# A nanobody against a helix-turn-helix domain protein

The target, a helix-turn-helix domain protein: MNGELFHAAKANAGKGDPASAETAQLFDNKKNNAKAIAMKVVRCLHQHQQGLPATLIARAIREPRENVRPRCSDLVRDGICVKHPTQRYYNENKKPERIYVLKIHYERLYND

The starting nanobody, our binder: QVQLVESGGGLVQAGGSLRLSCAASGFSPSMFFAYWYRQAPGKEREWVAAILLFDGSTRYADSVKGRFTISRDNAKNTVYLQMNSLKPEDTAVYYCNVGSSEYGSGPPSYWGQGTQVTVSA

Here is the predicted structure of the unmutated complex.
Amino acid sequence: MNGELFHAAKANAGKGDPASAETAQLFDNKKNNAKAIAMKVVRCLHQHQQGLPATLIARAIREPRENVRPRCSDLVRDGICVKHPTQRYYNENKKPERIYVLKIHYERLYND
Amino acid sequence: QVQLVESGGGLVQAGGSLRLSCAASGFSPSMFFAYWYRQAPGKEREWVAAILLFDGSTRYADSVKGRFTISRDNAKNTVYLQMNSLKPEDTAVYYCNVGSSEYGSGPPSYWGQGTQVTVSA
């Protein structure tokens, strides 16, 4: 449901100061890019119901990991994704990464 | 819980070929990669090849590059190891497994019986 992503990335910029207006425009540009990436992340996770770490999501949607990881955190904060409580992905530097799963998939696949 | 069954081993002369199969059943959240390992008598188990299941990208141990090919058939839940130009030093029991590590390290939670490959001179 693409409409929920727009609510998840929503930012409030109700300031009247002219400097605030310039800051709000820059913030809105970042927010629009963030919404586009978040939609790609959700579409990717729909096709990988077991979940994926940010590294593999970034490969799949062809975005830098540094732009993808914050969107995964946003999606968790907003209740669209969960982080798997125990499973980890180990990247090529042998560092663990959290696995992000759409909440609808997690409830079906892991909460038996 | 995932169950993995290896097959396709046998006796073959040096220079020959074999195709190993790994049939998977069940589900695991850690199924990002499939791997082949092997263990020769008196030696430690060693990683041979890996495939990233969602995009098919592959990695190989140096000792088998250019001779072995890992592949998958997602419709059959099966992973393959095509072994060409076999050498006597490829003689081993071959095991498949699945995991969540790009570099194929870390012990799997279990090992099946594997499939014996014997390469005669």
């Amino acid at each position: 449901m693409n409409g929920e992503l727009f609510h998840a990335a929503k930012a409030n910029a109700g300031k009247g100061d002219p400097a605030s207006a310039e800051t709000a425009q820059l913030f809105d540009n970042k927010k629009n890019n963030a919404k586009a990436i978040a939609m790609k992340v959700v579409r990717c996770l729909h096709q990988h119901q077991q979940g994926l770490p940010a590294t593999l999501i970034a490969r799949a949607i062809r975005e830098p990991r540094e732009n993808v990881r914050p969107r995964c955190s946003d999606l968790v904060r907003d209740g669209i994704c969960v982080k798997h409580p125990t499973q980890r992905y180990y990247n090529e530097n042998k560092k663990p990464e959290r696995i992000y799963v759409l909440k609808i998939h997690y409830e079906r696949l892991y909460n038996d | 819980q995932v169950q993995l069954v290896e097959s396709g081993g046998g006796l073959v002369q040096a220079g020959g070929s074999l195709r190993l199969s790994c049939a998977a059943s069940g589900f695991s959240p850690s199924m990002f990669f499939a791997y082949w390992y092997r263990q020769a008598p008196g030696k430690e188990r060693e990683w041979v090849a890996a495939i990233l299941l969602f995009d098919g990208s592959t990695r190989y141990a140096d000792s088998v590059k250019g001779r072995f090919t890992i592949s998958r058939d997602n419709a059959k839940n099966t992973v393959y190891l095509q072994m060409n130009s076999l050498k006597p030093e490829d003689t081993a029991v071959y095991y498949c497994n699945v995991g969540s590590s790009e570099y194929g390290s870390g012990p799997p939670s279990y090992w099946g019986q594997g499939t014996q490959v014997t390469v005669s001179a």

Residues are numbered sequentially along each chain, not by an antibody scheme. Every structure and every effect of a substitution is computed, not measured.

Let's begin with the site. The target offers a hydrophobic patch around Leu52, Pro53, Leu56, Tyr89 and Ile99, covered by binder Phe32 from CDR1 and by Leu52 and Phe54 from CDR2. Next door, CDR3 pairs backbone to backbone with the target's strand at Tyr90. At another edge, binder Phe27 and Pro29 rest on the helix carrying target Tyr110. Watch the names, because both chains have a Leu52 and an Arg59.

Each mutant is made from the best design so far, which we call the parent.

## The target strand and its surroundings

Given Phe33Tyr and Ser100Asp, our first mutant is expected to fall far short of the parent in binding. In the parent, binder Phe33 lies against target Tyr89, while Ser100 hydrogen-bonds to the backbones of target Arg88 and Tyr90. The mutant has no reliable pose. A carboxylate may sit badly beside backbone carbonyls, but we cannot separate the two substitutions.

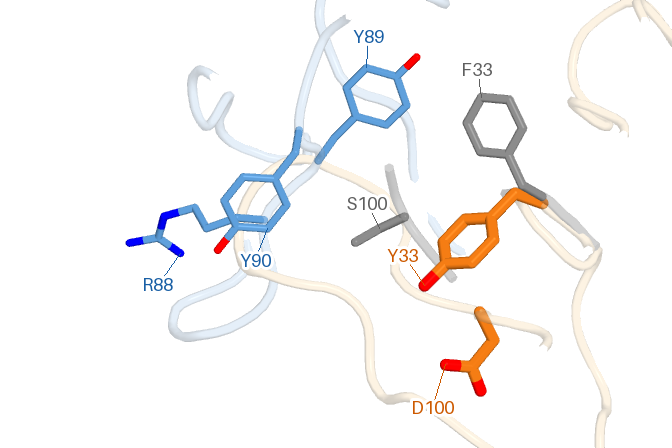
Phe33Tyr and Ser100Asp laid onto the parent's pose near target Arg88, Tyr89 and Tyr90, with old side chains gray, new ones orange and target residues blue. These views use one predicted model apiece and draw its polar contacts as dashes; the text goes by what most predictions agree on, which may be fewer bonds.

When Phe54Ile and Glu102Ile are introduced, predicted binding declines sharply. Binder Phe54 normally covers target His48, Leu52 and Ala60. Glu102 lies along the strand, making a salt bridge to target Arg59 and a hydrogen bond to Tyr89, though it is also near the like-charged Glu92. Two branched, nonpolar side chains reshape both spots, and without a credible pose we cannot tell which matters.

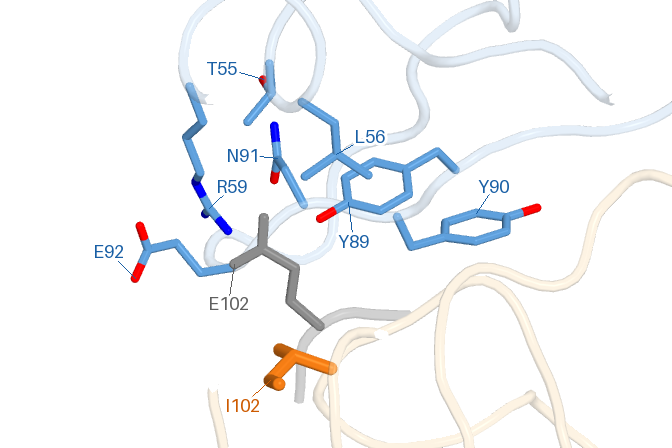
Glu102Ile laid onto the parent's pose, with target Arg59 and Tyr89 through Glu92.

Next come Ser30Lys and Tyr103Val, and the predicted consequence is greatly weakened binding. In the parent, binder Ser30 hydrogen-bonds to target Gln87, and the Tyr103 ring leans on target Lys94. Lysine is much longer than serine, and valine lacks tyrosine's reach, so either could disturb the fit. No dependable complex emerges.

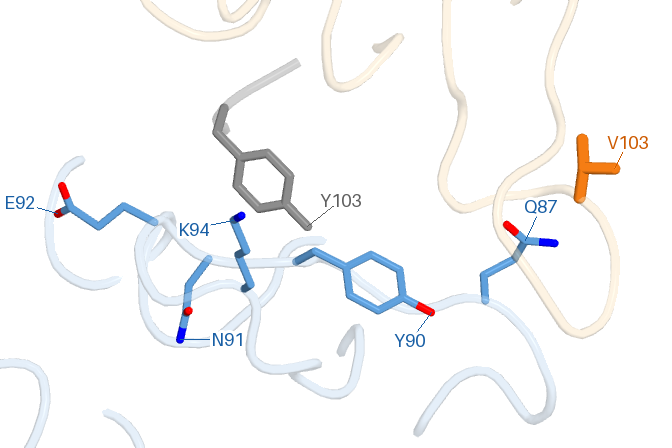
Tyr103Val laid onto the parent's pose, near target Asn91, Glu92 and Lys94.

Against the target, the mutant with Pro29Phe and Glu102Ala is predicted to perform better than the parent. Binder residue 29 trades target Tyr110 for Gln50. Ala102 gives up the salt bridge and the hydrogen bond to Tyr89, but keeps its backbone pairing with Tyr90 and its packing on Asn91 and Glu92. Meanwhile binder Leu52 and Ser57 engage target Arg59, and Pro108 meets Tyr90.

So that salt bridge is dispensable here. Removing an acid from beside target Glu92 may help, as may the new ring, though neither is tested alone. We carry both forward.

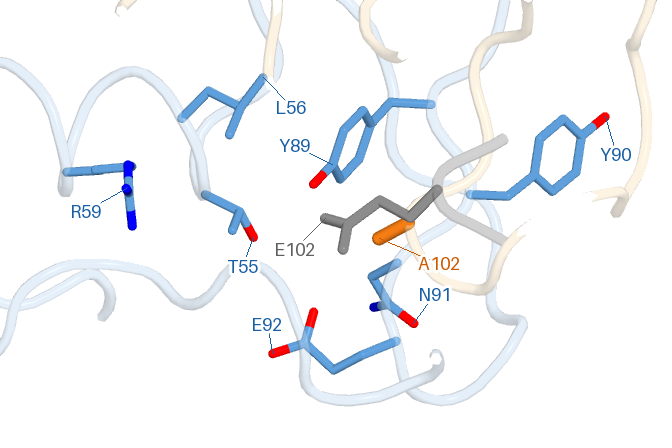
Glu102Ala beside target Arg59, Tyr89, Tyr90, Asn91 and Glu92.

As a variant of this new parent, Pro108Asn is a stronger predicted binder. The proline sat against target Tyr90, whereas the asparagine only grazes Gln87, Arg88 and Tyr90, and binder Pro107 takes over the packing on the ring. Perhaps releasing one of two consecutive prolines lets CDR3 settle more comfortably. Asn108 joins the parent.

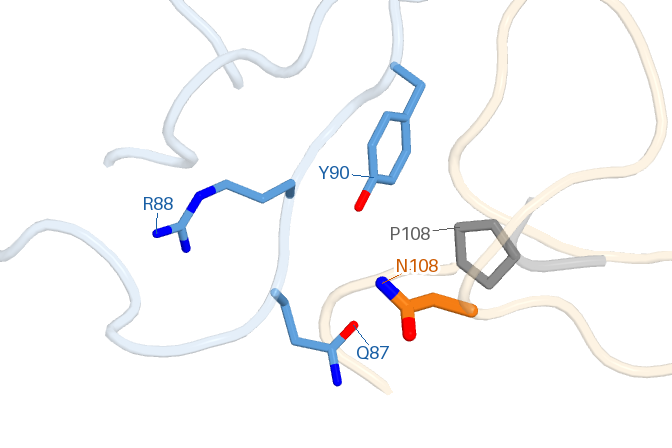
Pro108Asn near target Gln87, Arg88 and Tyr90.

## CDR2 and the hydrophobic patch

Given Leu52Arg and Ser100Lys, the mutant is expected to bind far less well than the parent, and it finds no convincing pose. Binder Leu52 had rested on target Leu56, and Ser100 had bonded to the strand's backbone. Both become long and positive near a surface that already carries Arg59 and Arg88, so crowding and repulsion are plausible explanations.

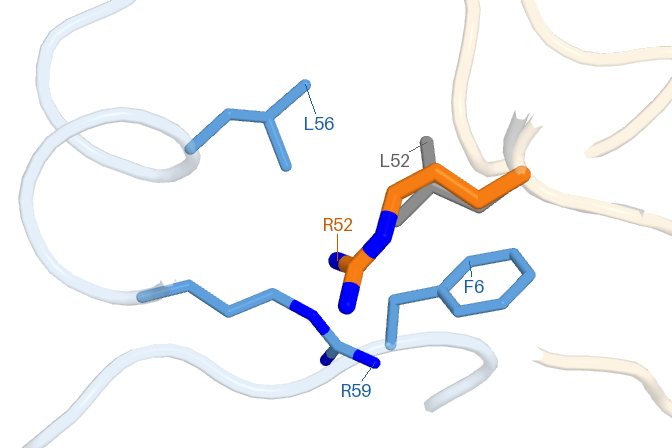
Leu52Arg laid onto the parent's pose, with target Phe6, Leu56 and Arg59.

When Arg59Trp is introduced into the binder, predicted binding holds roughly steady. The arginine only brushes target Leu5, and the tryptophan makes no lasting contact. A large hydrophobic ring apparently earns nothing without a surface to rest on, and we keep the parent.

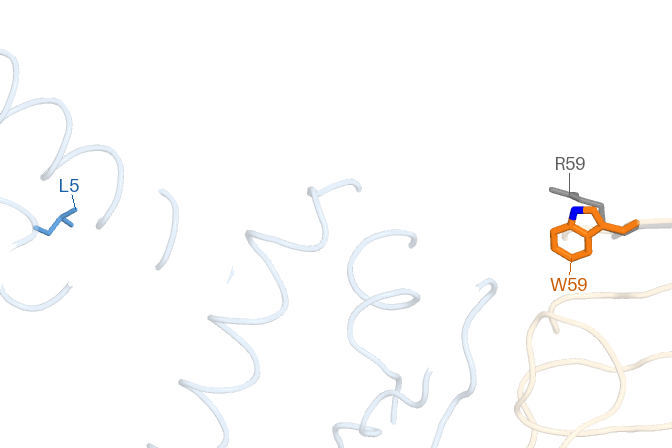
Binder Arg59Trp near target Leu5.

With Phe32Ile and Phe54Arg, the computed consequence is much weaker binding. In the parent, binder Phe32 spans target Leu52, Pro53, Leu56, Tyr89 and Ile99, and Phe54 covers His48, Leu52, Leu56 and Ala60. The mutant cannot be placed with confidence. It removes both rings from a largely nonpolar surface and adds a charge, any of which could be costly.

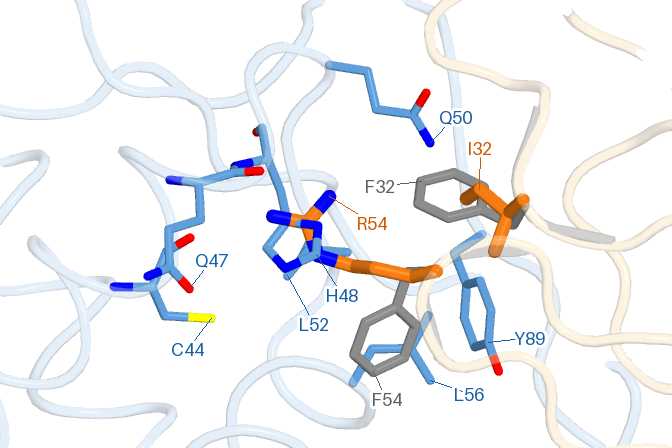
Phe32Ile and Phe54Arg laid onto the parent's pose, around target His48, Leu52, Leu56 and Tyr89.

Against the target, the mutant with Leu52Tyr and Arg59Leu performs far worse than the parent in the prediction, again without a trustworthy pose. Binder Arg59 hardly reaches target Leu5 and has already tolerated tryptophan. Suspicion therefore leans toward binder position 52, where tyrosine may be too bulky for leucine's place on target Leu56.

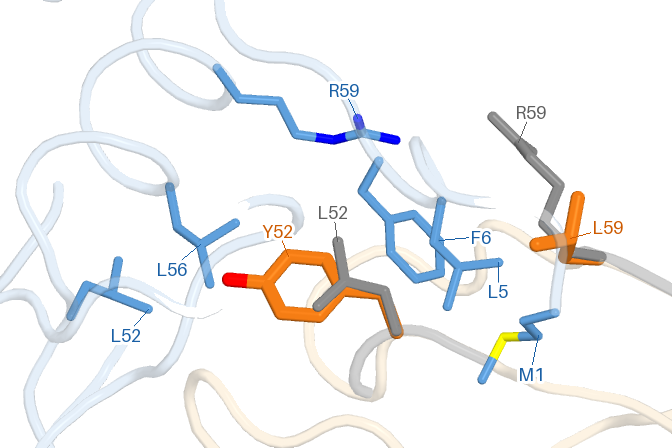
Binder Leu52Tyr and Arg59Leu laid onto the parent's pose, with target Leu5, Phe6, Leu56 and Arg59.

The variant carrying Phe32Tyr and Tyr35Leu is a much weaker predicted binder, and this time we have a structure to read. Binder Tyr32 hydrogen-bonds to the backbone of target Gln50 and Gly51. It packs against Gln50, Tyr89 and Ile99, but lets go of Leu52, Pro53 and Leu56. CDR3 shifts too, gaining contacts with target Tyr90 and Glu92 while Ala102 leaves Asn91 and Glu92, and Tyr103 leaves Lys94.

The new hydrogen bonds may be a poor trade for hydrophobic packing. Binder residue 35 has no steady target contact in either form, but it could still matter by supporting the loops.

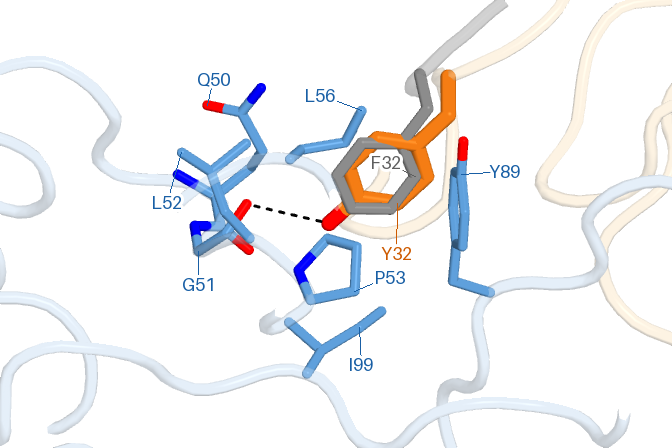
Phe32Tyr among target Gln50, Gly51, Leu52, Pro53, Leu56, Tyr89 and Ile99.

Given Phe32Gln and Asn108Ser, the mutant is expected to fall well below the parent, by a large margin and with no reliable pose. Binder Asn108 only skims the target around Arg88, whereas Phe32 lies across the hydrophobic patch. Replacing that ring with a flexible, polar amide is the likelier cause.

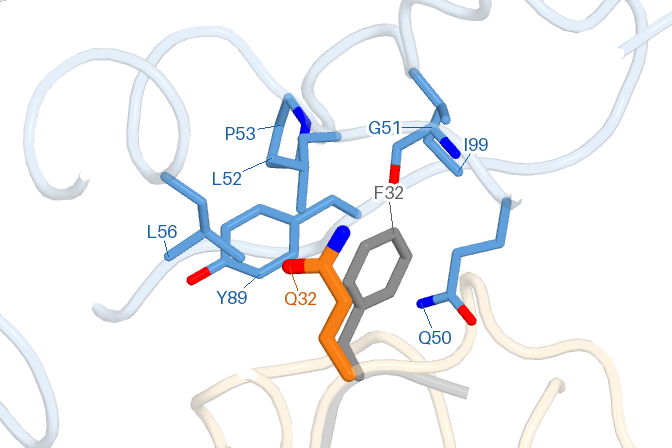
Phe32Gln laid onto the parent's pose, near target Leu52, Pro53, Leu56, Tyr89 and Ile99.

## Around target Gln50 and Arg59

When Phe29Ser and Tyr103His are introduced, predicted binding declines. In the current parent, binder Phe29 nestles among target Gln50, His84, Gln87, Val101 and Tyr106, and serine retains only Gln50. His103 still leans on target Lys94, as the tyrosine did. The visible loss is at position 29, which suggests that this spot wants a large side chain.

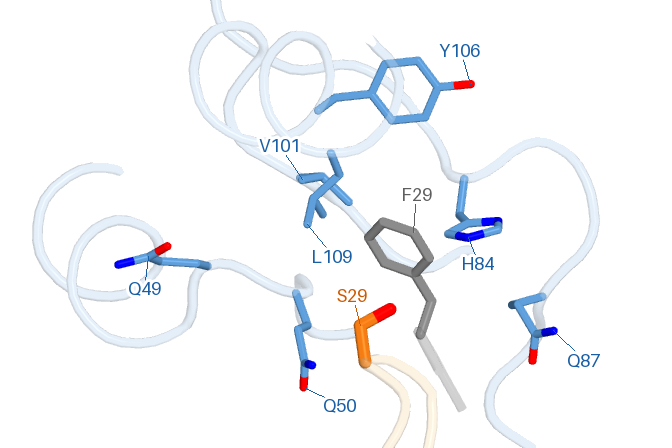
Phe29Ser with target Gln50, His84, Gln87, Val101 and Tyr106.

Take Phe32Trp together with Leu52Phe, and the predicted consequence is severely weakened binding. Yet binder Trp32 touches the same target residues as the phenylalanine, and Phe52 keeps target Leu56 while adding Arg59. Binder Ser57 loses its hydrogen bond to that arginine, and Ser30 gains one to target Gln87. These contacts do not explain so large a drop, although two enlarged side chains could be straining the fit.

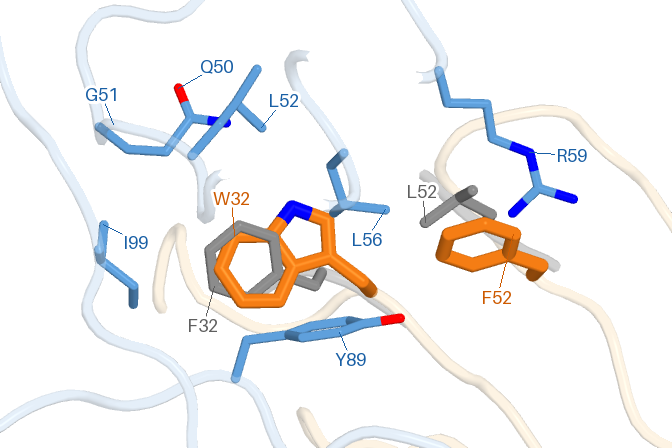
Binder Phe32Trp and Leu52Phe against target Leu52, Leu56, Arg59, Tyr89 and Ile99.

Against the target, the mutant with Asp55Asn and Ser57Tyr is predicted to perform about on par with the parent. Binder Asp55 had a salt bridge to target Arg59, and Ser57 a hydrogen bond. Now the asparagine scarcely reaches it, and the tyrosine has no steady contact. These polar bonds seem to add little, perhaps because water can replace them. The parent stays.

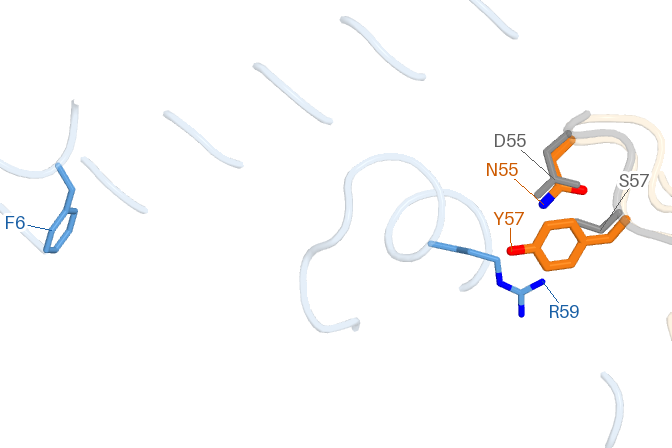
Asp55Asn and Ser57Tyr near target Phe6 and Arg59.

With Leu52Glu and Ser101Trp, the variant is a far weaker predicted binder and has no credible pose. Binder Leu52 gives up its nonpolar match with target Leu56 for a charge, and nearby target Arg59 offers no evident rescue. Binder Ser101, which only grazed target Tyr90, becomes very bulky between two residues that pair with the strand. Either could be responsible.

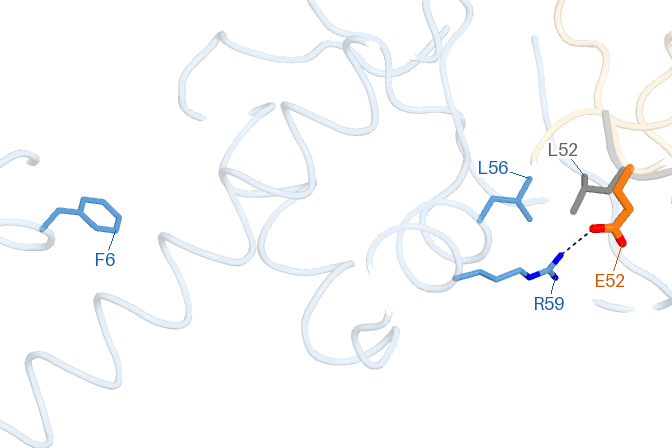
Binder Leu52Glu laid onto the parent's pose, with target Phe6, Leu56 and Arg59.

Given Met31Ile and Phe54Val, the mutant is expected to surpass the parent in binding. Binder residue 31 loses a backbone hydrogen bond to target Gln50 and now only brushes it. Val54 keeps target His48 and Leu52 but no longer reaches Leu56 or Ala60. Elsewhere, binder Ser30 packs against and hydrogen-bonds to target Gln87, and Ala102 settles on Tyr89.

Both substituted positions touch less, so the gain may come from the way the loops seat themselves. We cannot credit either substitution alone, and both pass into the parent.

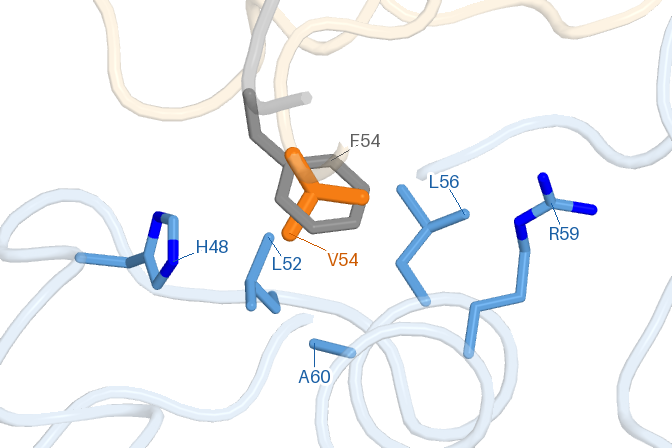
Phe54Val beside target His48, Leu52, Leu56 and Ala60.

## The CDR3 tip and CDR1

When Phe33Tyr and Gly104Pro are introduced, predicted binding is about unchanged. Binder Tyr33 keeps target Tyr89 but loses Phe6, and Pro104 drops the glycine's faint contact with target Met1. Binder Arg59 gains a salt bridge to target Glu92 and Tyr103 meets Tyr90, while Ser100 loses its bond to the Arg88 backbone. We keep the parent. Notice that Tyr33 is tolerated here, which hints that Ser100Asp was the trouble in our first mutant, though the parent has since changed.

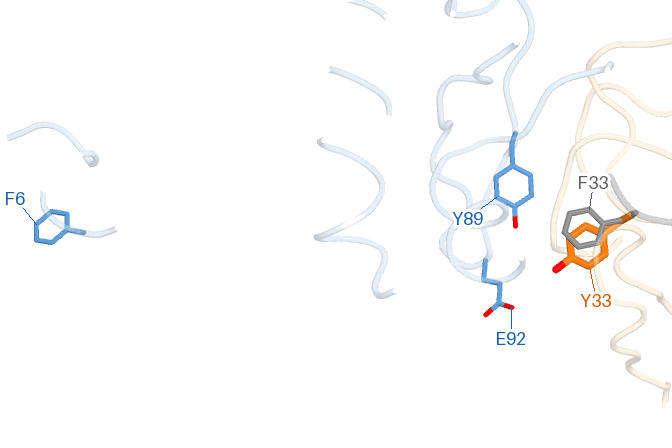
Phe33Tyr near target Phe6, Tyr89 and Glu92.

The computed consequence of Tyr103Arg is weakened binding. The arginine still packs on target Lys94, and adds both packing on Glu92 and a hydrogen bond to its backbone. Once more, binder Arg59 pairs with target Glu92 and Ser100 lets go of Arg88. Those shifts also occurred in the previous mutant without a net cost, so the likelier problem is replacing a neutral ring with a positive charge beside Lys94.

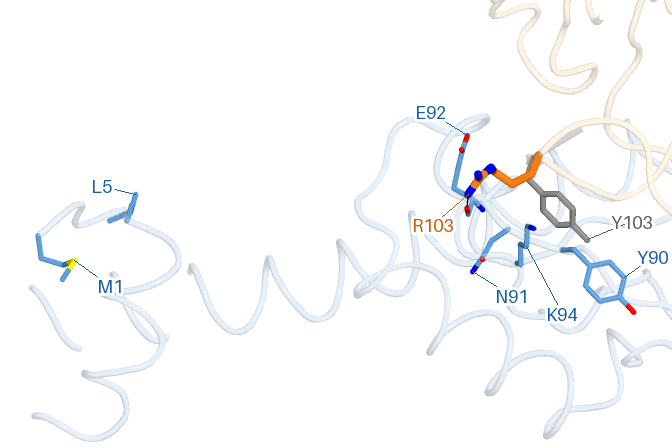
Tyr103Arg with target Tyr90, Asn91, Glu92 and Lys94.

Against the target, the mutant with Phe29Ala and Pro107Phe is predicted to do far worse than the parent, and no dependable pose is found. In this parent, binder Phe29 reaches target Gln50, His84, Gln87, Val101, Tyr106, Leu109 and Tyr110, a surface alanine could not cover. Binder Pro107 rests on target Tyr90, and replacing it may also reshape CDR3. Both could contribute.

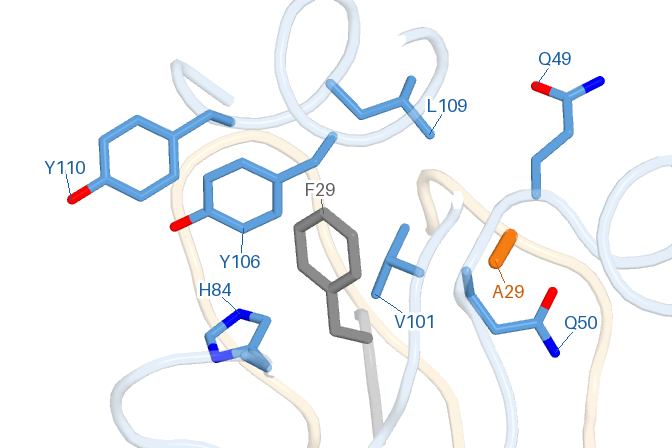
Phe29Ala laid onto the parent's pose, near target Gln50, His84, Val101, Tyr106, Leu109 and Tyr110.

## What this target wants

The best design overall carries Pro29Phe, Met31Ile, Phe54Val, Glu102Ala and Pro108Asn. It is predicted to bind far better than the starting nanobody, with moderate confidence in its modelled interface.

Its sequence: QVQLVESGGGLVQAGGSLRLSCAASGFSFSIFFAYWYRQAPGKEREWVAAILLVDGSTRYADSVKGRFTISRDNAKNTVYLQMNSLKPEDTAVYYCNVGSSAYGSGPNSYWGQGTQVTVSA

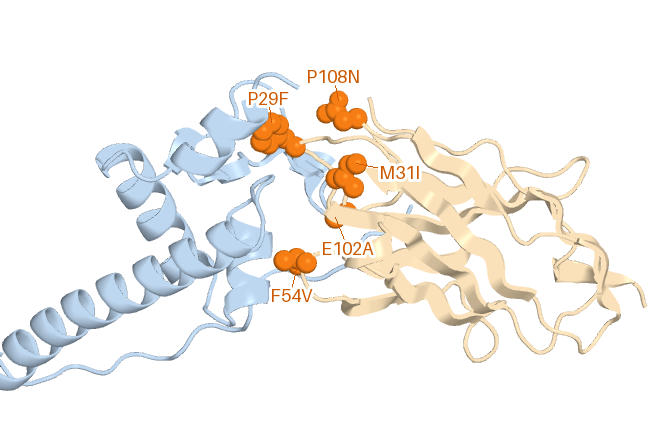
The final complex, with the target pale blue, the binder pale orange and side chains that differ from the start as orange spheres.

Since most substitutions came in pairs, what we take away is inference. The predictions favor two phenylalanines in the binder's CDR1: Phe29 between target His84 and the Tyr106 helix, and Phe32 across the hydrophobic patch. In CDR2 they favor leucine at 52, against target Leu56, and accept a compact valine at 54.

Along the target strand, they favor small residues at binder 100 and 102, serine and alanine, both paired with the Tyr90 backbone. Beyond these, they favor a neutral aromatic at 103 against target Lys94, and Pro107 on target Tyr90, followed by asparagine rather than a second proline. Binder positions 33, 55, 57, 59 and 104 look more forgiving.

They argue against shrinking binder Phe29, replacing Phe32, putting bulk or charge at 52 or 100, and placing arginine at 103. Extra hydrogen bonds and salt bridges bring no dependable reward. What the predictions favor on this target is closely fitted nonpolar packing beside an undisturbed backbone pairing.